Researcher: The target is a MarR family transcriptional regulator from Mumia.

Target sequence: MENSNGLTASLLVAGHHAARLLESHLSATDLSAGEAVLLTALAPGPLTMSEVMSTLHIRASTATSMVSRLERAEYVYRSSNPEDRRSRLVHLTLSGRRQLEAVGPAFRAVDSLLVSRAGVGAVAGYKRVLEALAESE

Starting binder: MSEKEEKEVLRFALEIYALELKLIDKVSEEHRGEKISVYILRDEEGNVYYFYADKGIIFFIGLTKKPSKKEARKIGEKFMEEIISN

The predicted pose of the binder on its target:
Amino acid sequence: MENSNGLTASLLVAGHHAARLLESHLSATDLSAGEAVLLTALAPGPLTMSEVMSTLHIRASTATSMVSRLERAEYVYRSSNPEDRRSRLVHLTLSGRRQLEAVGPAFRAVDSLLVSRAGVGAVAGYKRVLEALAESE
Amino acid sequence: MSEKEEKEVLRFALEIYALELKLIDKVSEEHRGEKISVYILRDEEGNVYYFYADKGIIFFIGLTKKPSKKEARKIGEKFMEEIISN
């Protein structure tokens, strides 16, 4: 068997593997997997930097670097937050929203592949692992 | 509430997958004390997309090209059986 790691280690490595698989479906864009996830998270509306960090479960320096790169690409912009002056809001631009036209199909292609290979029953089991991981309180 | 969850599934399909879909059916079962659902959604071309939803987690689990509504229902029921048999 190729995977000899325990549950935690295999989950961490699987994240990297999934990112590379997603990126193989994003070759028409310059987006990393993390950037694609961030743009997707911005689709319902703007997020504070704190919300970017908690949504992606990443550190402040990582979030700042990612947002800065996306801002230079003109996919997002930052504004002041009228409800909390200590924070900035990150917004999708029209160009950033157009990137979602490539990102959505890429996620769907990877998800279809995983379900096809593993089966829907395995997806239900995976959901329980995600619930266990997210239950921090 | 199933209406709140339905709206979230539709929003998820649009925002995550760039799919503008309409709900045409839903298969629901109670399993291990929880109500779980398979949402059966259709695009304007007639293709049907299946979403597994429970407790705020939503997964895309299948696509069928232009099935009849009866075919789509049967496929959704098969997915539900696979979910609850695991």
């Amino acid at each position: 068997m190729e995977n000899s790691n325990g549950l935690t280690a295999s989950l961490l490595v699987a994240g990297h593997h999934a990112a590379r698989l997603l990126e193989s479906h994003l070759s028409a864009t310059d987006l990393s997997a993390g950037e694609a996830v961030l743009l997707t998270a911005l689709a319902p509306g703007p997020l504070t930097m704190s919300e970017v960090m908690s949504t992606l479960h990443i550190r402040a320096s990582t979030a700042t670097s990612m947002v800065s790169r996306l801002e230079r690409a003109e996919y997002v912009y930052r504004s002041s937050n009228p409800e909390d002056r200590r924070s900035r809001l990150v917004h999708l631009t029209l160009s950033g929203r157009r990137q979602l036209e490539a990102v959505g199909p890429a996620f769907r292609a990877v998800d279809s592949l995983l379900v096809s290979r593993a089966g829907v029953g395995a997806v239900a089991g995976y959901k329980r692992v995600l619930e266990a991981l997210a239950e921090s309180e | 509430m199933s209406e709140k969850e339905e709206k979230e599934v539709l929003r998820f399909a649009l925002e995550i997958y760039a799919l503008e879909l309409k709900l045409i059916d839903k298969v629901s079962e109670e399993h291990r004390g929880e109500k779980i659902s398979v949402y059966i959604l259709r695009d304007e071309e007639g293709n049907v997309y299946y979403f597994y939803a429970d407790k705020g987690i939503i997964f895309f689990i299948g696509l069928t090209k232009k099935p009849s509504k009866k075919e789509a229902r049967k496929i959704g029921e098969k997915f539900m059986e696979e979910i609850i048999s695991n």

Modeller: Every structure and binding outcome discussed here is computed, not measured.

Researcher: Binder residue E15, in the first helix, lies against the target's A43 and P44. What does E15I do?

Modeller: It brings a large predicted loss, and the binder has no reliable placement. A branched hydrocarbon side chain may suit this spot poorly, but there are no dependable contacts to explain it.

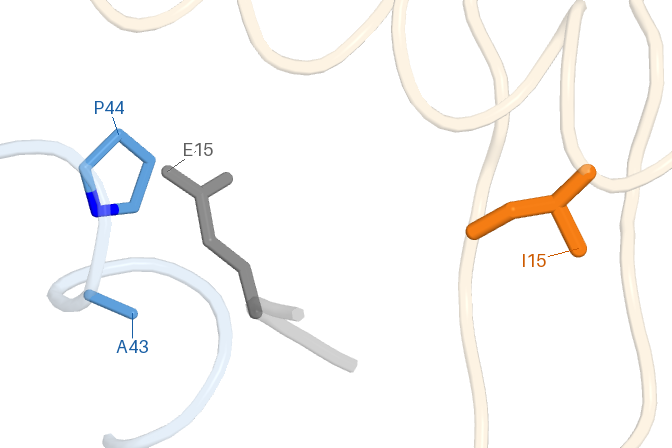
E15I overlaid on the earlier design's pose near A43 and P44, with the old side chain gray, the new orange and target residues blue. Each close-up shows one of several predicted models, with close polar atoms joined by dashes; some don't hold up in repeat predictions, and the text doesn't count them.

Researcher: And K55L/F60H? The binder's K55, in a loop, forms a salt bridge with target E131, and F60, on the fourth strand, touches target S112.

Modeller: The pair is predicted to be very damaging, again leaving the pose uncertain. Leucine cannot form that bridge and histidine is more polar than phenylalanine, so either could be responsible.

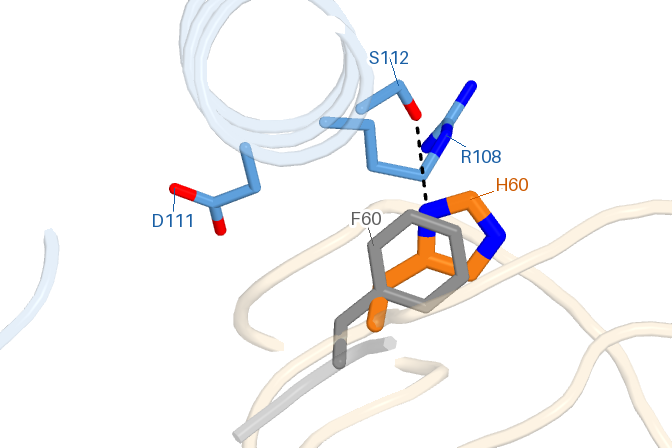
F60H with target R108, D111 and S112.

Researcher: What about E15N, back beside A43 and P44?

Modeller: That is a predicted gain, and it becomes the reference. Asparagine keeps both contacts, while binder I83 reaches target A124 and binder N86 loses a backbone hydrogen bond to target R128. Shedding charge while staying polar may suit these uncharged neighbours.

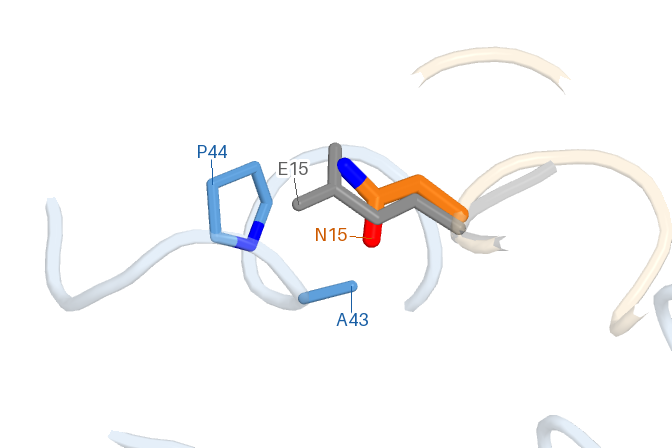
E15N with target A43 and P44.

Researcher: Next is F59H/F60L. The binder's F59 nestles among target V123, Y126, K127 and L130, and F60 meets target R108 and S112.

Modeller: The result is a predicted loss. H59 retains only V123, and L60 merely grazes the target. That largely hydrophobic patch probably prefers phenylalanine to histidine, though the two effects cannot be separated.

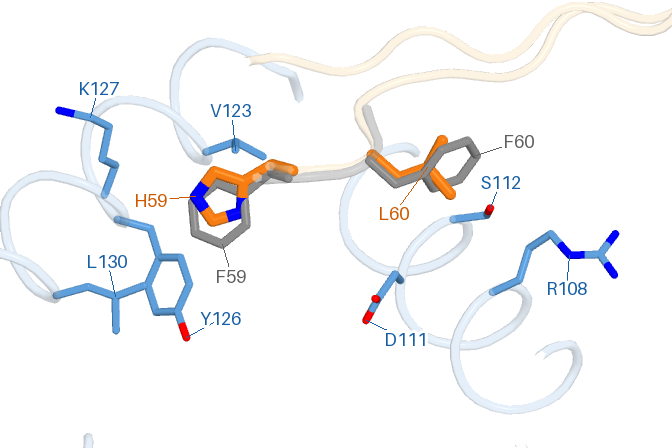
F59H/F60L with target R108, D111, S112, V123, Y126, K127 and L130.

Researcher: Binder R11, in the first helix, has no lasting target contact. How does R11F fare?

Modeller: It is predicted to be damaging. The ring reaches target P44 and binder Y52 gains target V123, while I83 leaves A124. The contacts do not explain the loss, but adding one evidently guarantees nothing.

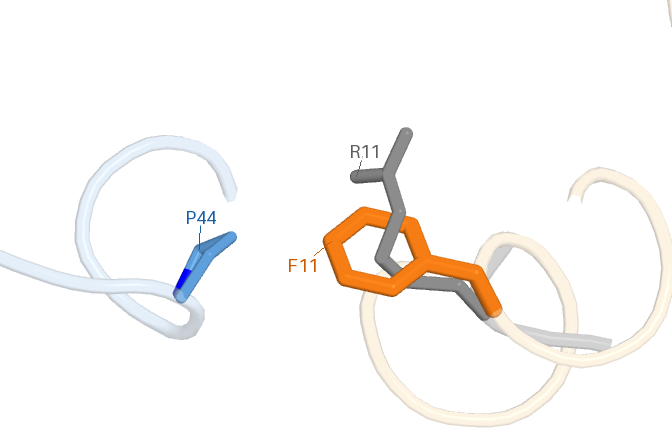
R11F with target P44.

Researcher: Take I16T/D54S/N86Q. Binder I16 touches target T40 and F107. D54, on the third strand, bridges to K127 but sits near the like-charged E131, and terminal N86 meets G121.

Modeller: Together they give a predicted gain and are carried forward. T16 only brushes the target, S54 still touches K127, and Q86 stays by G121. Relief of repulsion from E131 may outweigh the lost bridge, but no single change can be credited.

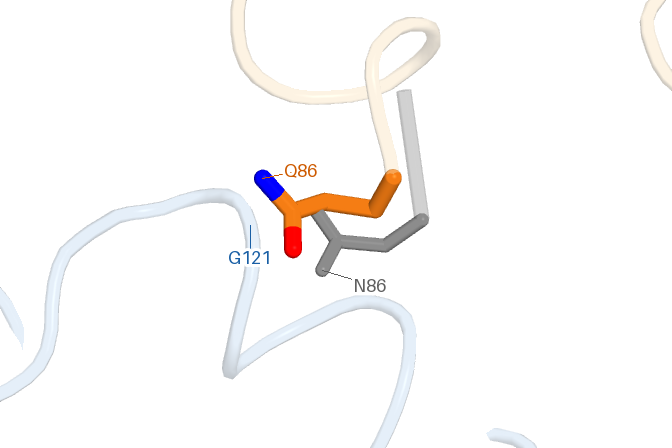
N86Q with target G121.

Researcher: Binder E34, on the second strand, also bridges to K127 near E131. What happens with E34Q?

Modeller: A large predicted loss follows. Glutamine makes no steady contact, binder Y52 and S54 both lose K127, and N15 leaves A43. With D54 gone, E34 may be the charge that holds this lysine against the binder's sheet.

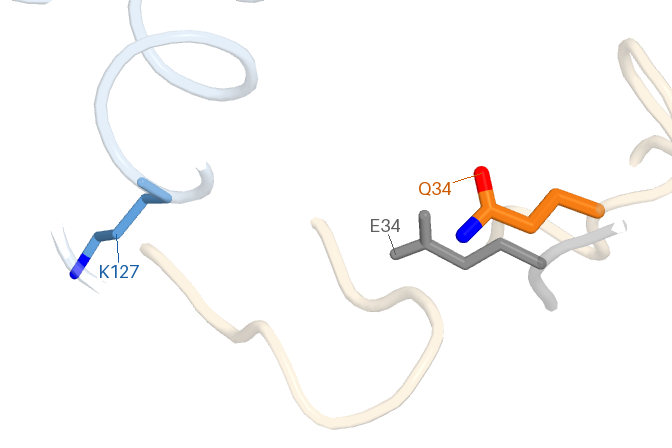
E34Q with target K127.

Researcher: What of Y17D/L19W? Binder Y17 ends the first helix, resting against target F107, R108 and D111 and hydrogen bonding to D111 and, through a backbone bond, R108. L19, in the following loop, touches R108.

Modeller: This variant is predicted to be damaging. D17 forms a salt bridge with R108 but gives up the ring's contacts, and W19 finds no steady partner. The charge pair probably cannot replace the lost packing.

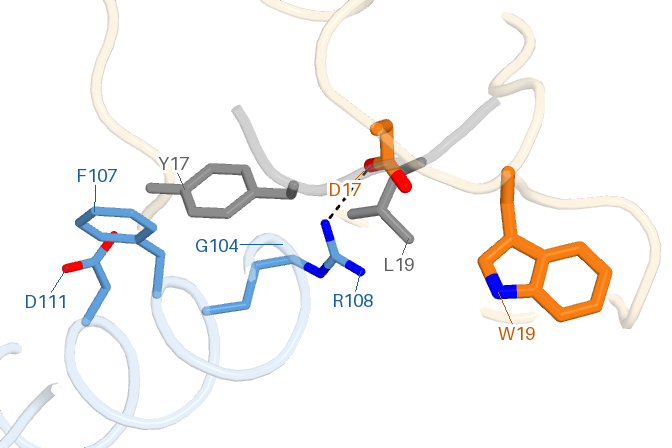
Y17D/L19W with target G104, F107, R108 and D111.

Researcher: And Y17W alone, at that same site?

Modeller: It is predicted to be tolerated, with no advantage, so the reference keeps tyrosine. Tryptophan preserves the same packing and hydrogen bonds, suggesting that an aromatic ring bearing a donor is what fits here.

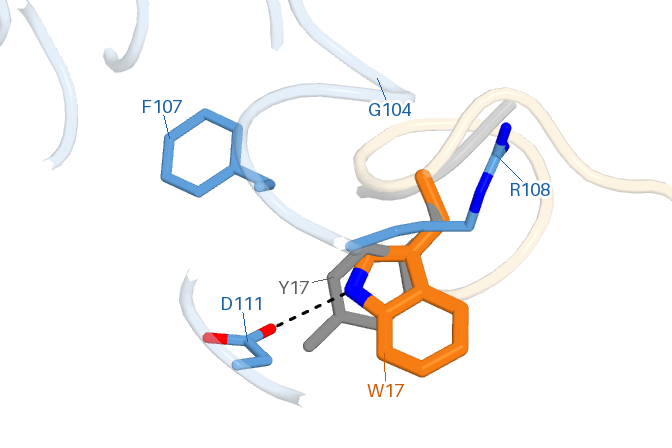
Y17W with target G104, F107, R108 and D111.

Researcher: Binder K22, on the first strand, makes no steady contact with the target. What does K22E do?

Modeller: It is predicted to be advantageous and joins the reference. Glutamate makes no steady contact either, so the interface offers no explanation. Longer-range electrostatics or an effect on the binder's fold is possible.

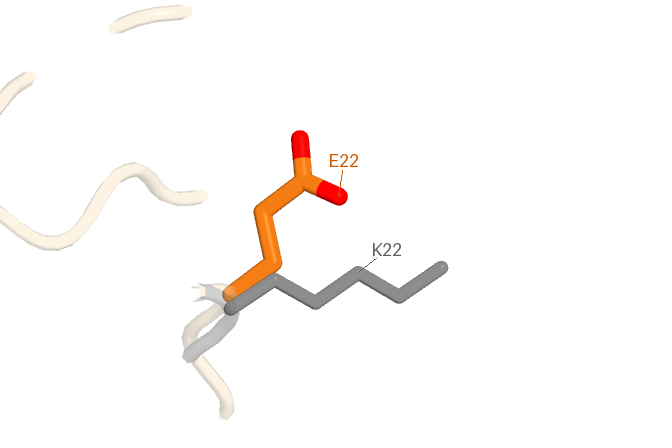
K22E, with no target residue close enough to draw.

Researcher: How about E82D? Binder E82, in the second helix, skims target V120 and G121.

Modeller: That gives a predicted loss, although aspartate settles against V120. The shorter side chain may bring its charge too near a nonpolar surface, and aspartate generally supports helices less well.

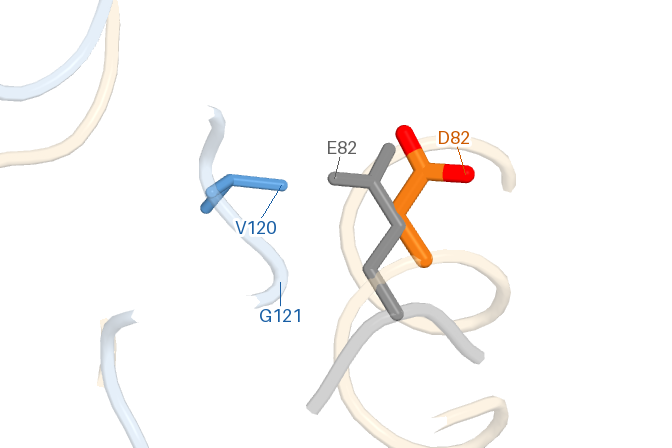
E82D with target V120 and G121.

Researcher: Consider K7I/Y17F/L19A. Binder K7, in the first helix, has no regular target partner, Y17 hydrogen bonds to D111, and L19 touches R108.

Modeller: The combination is predicted to be damaging. F17 keeps the ring contacts but lacks the hydroxyl for D111, A19 falls short of R108, and I7 stays clear. Either missing interaction could matter, and I7 cannot be excluded.

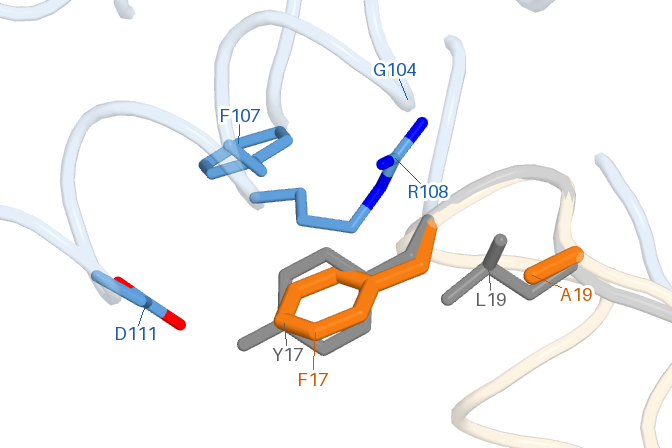
Y17F/L19A with target G104, F107, R108 and D111.

Researcher: What about F12V/F79L? Binder F12, in the first helix, is off the interface, while F79, in the second, lies against target V120.

Modeller: Here there is a predicted gain, and both changes are kept. V12 stays off the target and L79 holds V120. Binder T16 now rests on F107, Y17 regains its backbone bond to R108, and I83 reaches V123, though Y49 loses R108 and F60 loses S112. Smaller side chains may let the helices settle more closely.

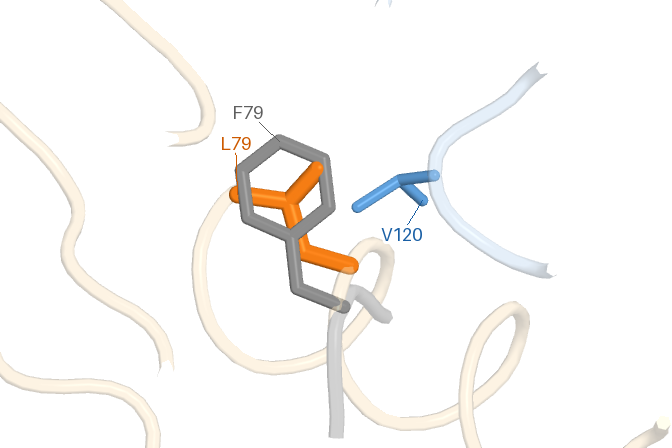
F79L with target V120.

Researcher: Binder F60 now leans on target R108. What does F60A do?

Modeller: The predicted loss is large. Alanine only grazes V115, binder K55 loses its bridge to E131, and Y52 shifts from V123 to A124. The ring probably helps seat the whole sheet, which fits the losses in the variants carrying histidine or leucine here.

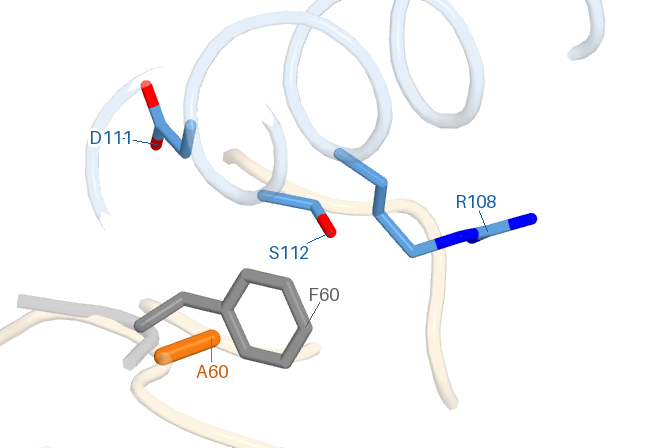
F60A with target R108, D111 and S112.

Researcher: Then T16H/K55H/I61M? Binder T16 touches F107, K55 bridges to E131, and I61, on the fourth strand, meets V120.

Modeller: That set is predicted to be severely damaging. H16 touches T40 as well as F107 and M61 keeps V120, but H55 lets go of E131. The broken bridge is a plausible cause, although K55 is never changed alone.

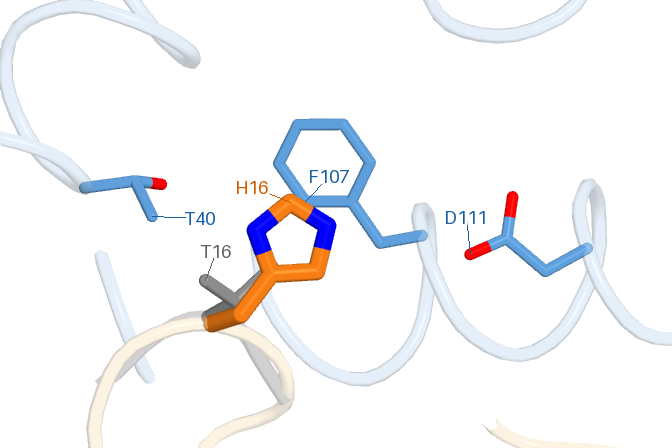
T16H with target T40, F107 and D111.

Researcher: Binder N15 still sits by A43 and P44. How does N15Y compare?

Modeller: The prediction is essentially unchanged, so asparagine stays. Tyrosine touches the same residues. Both are uncharged with a polar end, which may matter more here than size.

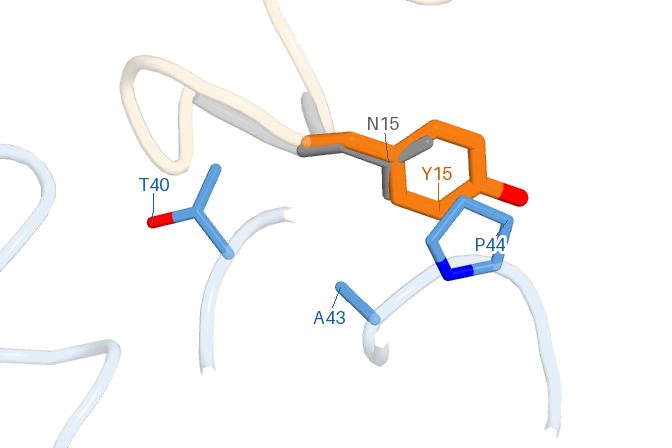
N15Y with target T40, A43 and P44.

Researcher: And N15A/L19I/I83V? Besides N15 at A43 and P44, this involves L19 at R108 and I83, in the second helix, at V120 and V123.

Modeller: It produces a large predicted loss. A15 keeps only P44, I19 hardly reaches R108, and V83 just skims V120 and A124. Binder Y49 and F60 regain contacts, but thinner packing at several separate sites probably outweighs them.

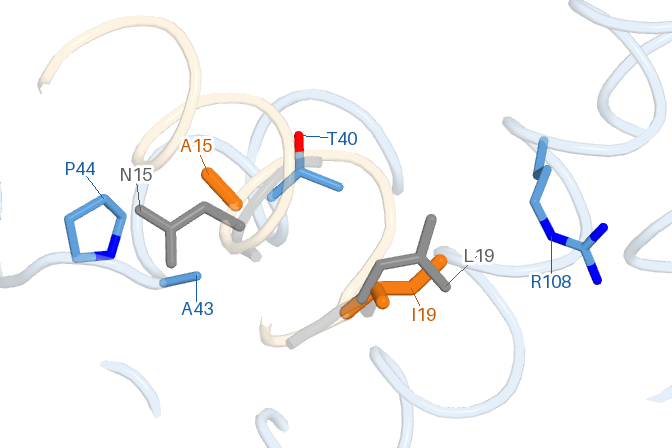
N15A/L19I with target T40, A43, P44 and R108.

Researcher: Which design comes out best overall?

Modeller: The one carrying F12V/E15N/I16T/K22E/D54S/F79L/N86Q. It shows a large predicted gain over the start, with a confidently modelled interface.

Final binder: MSEKEEKEVLRVALNTYALELELIDKVSEEHRGEKISVYILRDEEGNVYYFYASKGIIFFIGLTKKPSKKEARKIGEKLMEEIISQ

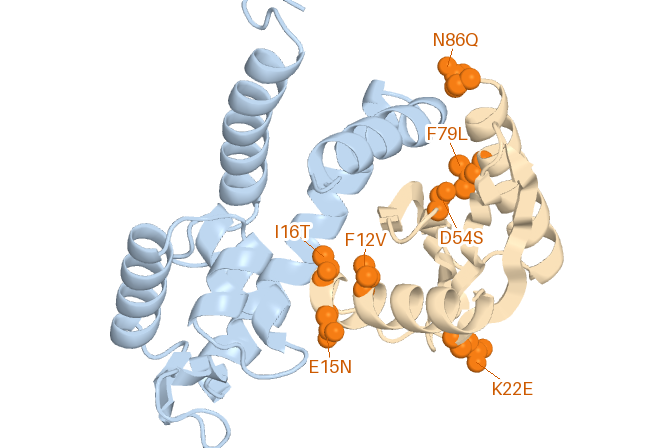
The final complex, with the target pale blue, the binder pale orange and side chains that differ from the start as orange spheres.

Researcher: What does this target want from a binder?

Modeller: The predictions favor aromatic side chains at the centre. Binder position 17 suits tyrosine or tryptophan, covering target F107 and R108 and donating a hydrogen bond to D111. F60 lies against R108, and F59 covers the patch formed by V123, Y126, K127 and L130.

Around these, they favor leucine at binder position 19 beside R108, and aliphatic residues at 61, 79 and 83 around target V120. Position 15 does best with an uncharged polar group by A43 and P44. Charges should be matched, with binder E34 facing K127 and K55 facing E131, while serine suffices at 54. Glutamate is preferred over lysine at 22 and over aspartate at 82.

They argue against neutralizing E34, shrinking F60, or placing isoleucine at 15 or phenylalanine at 11. Replacing K55 or F59, removing the donor at 17, and trimming L19 or I83 also look unfavorable, though that evidence comes only from combined changes.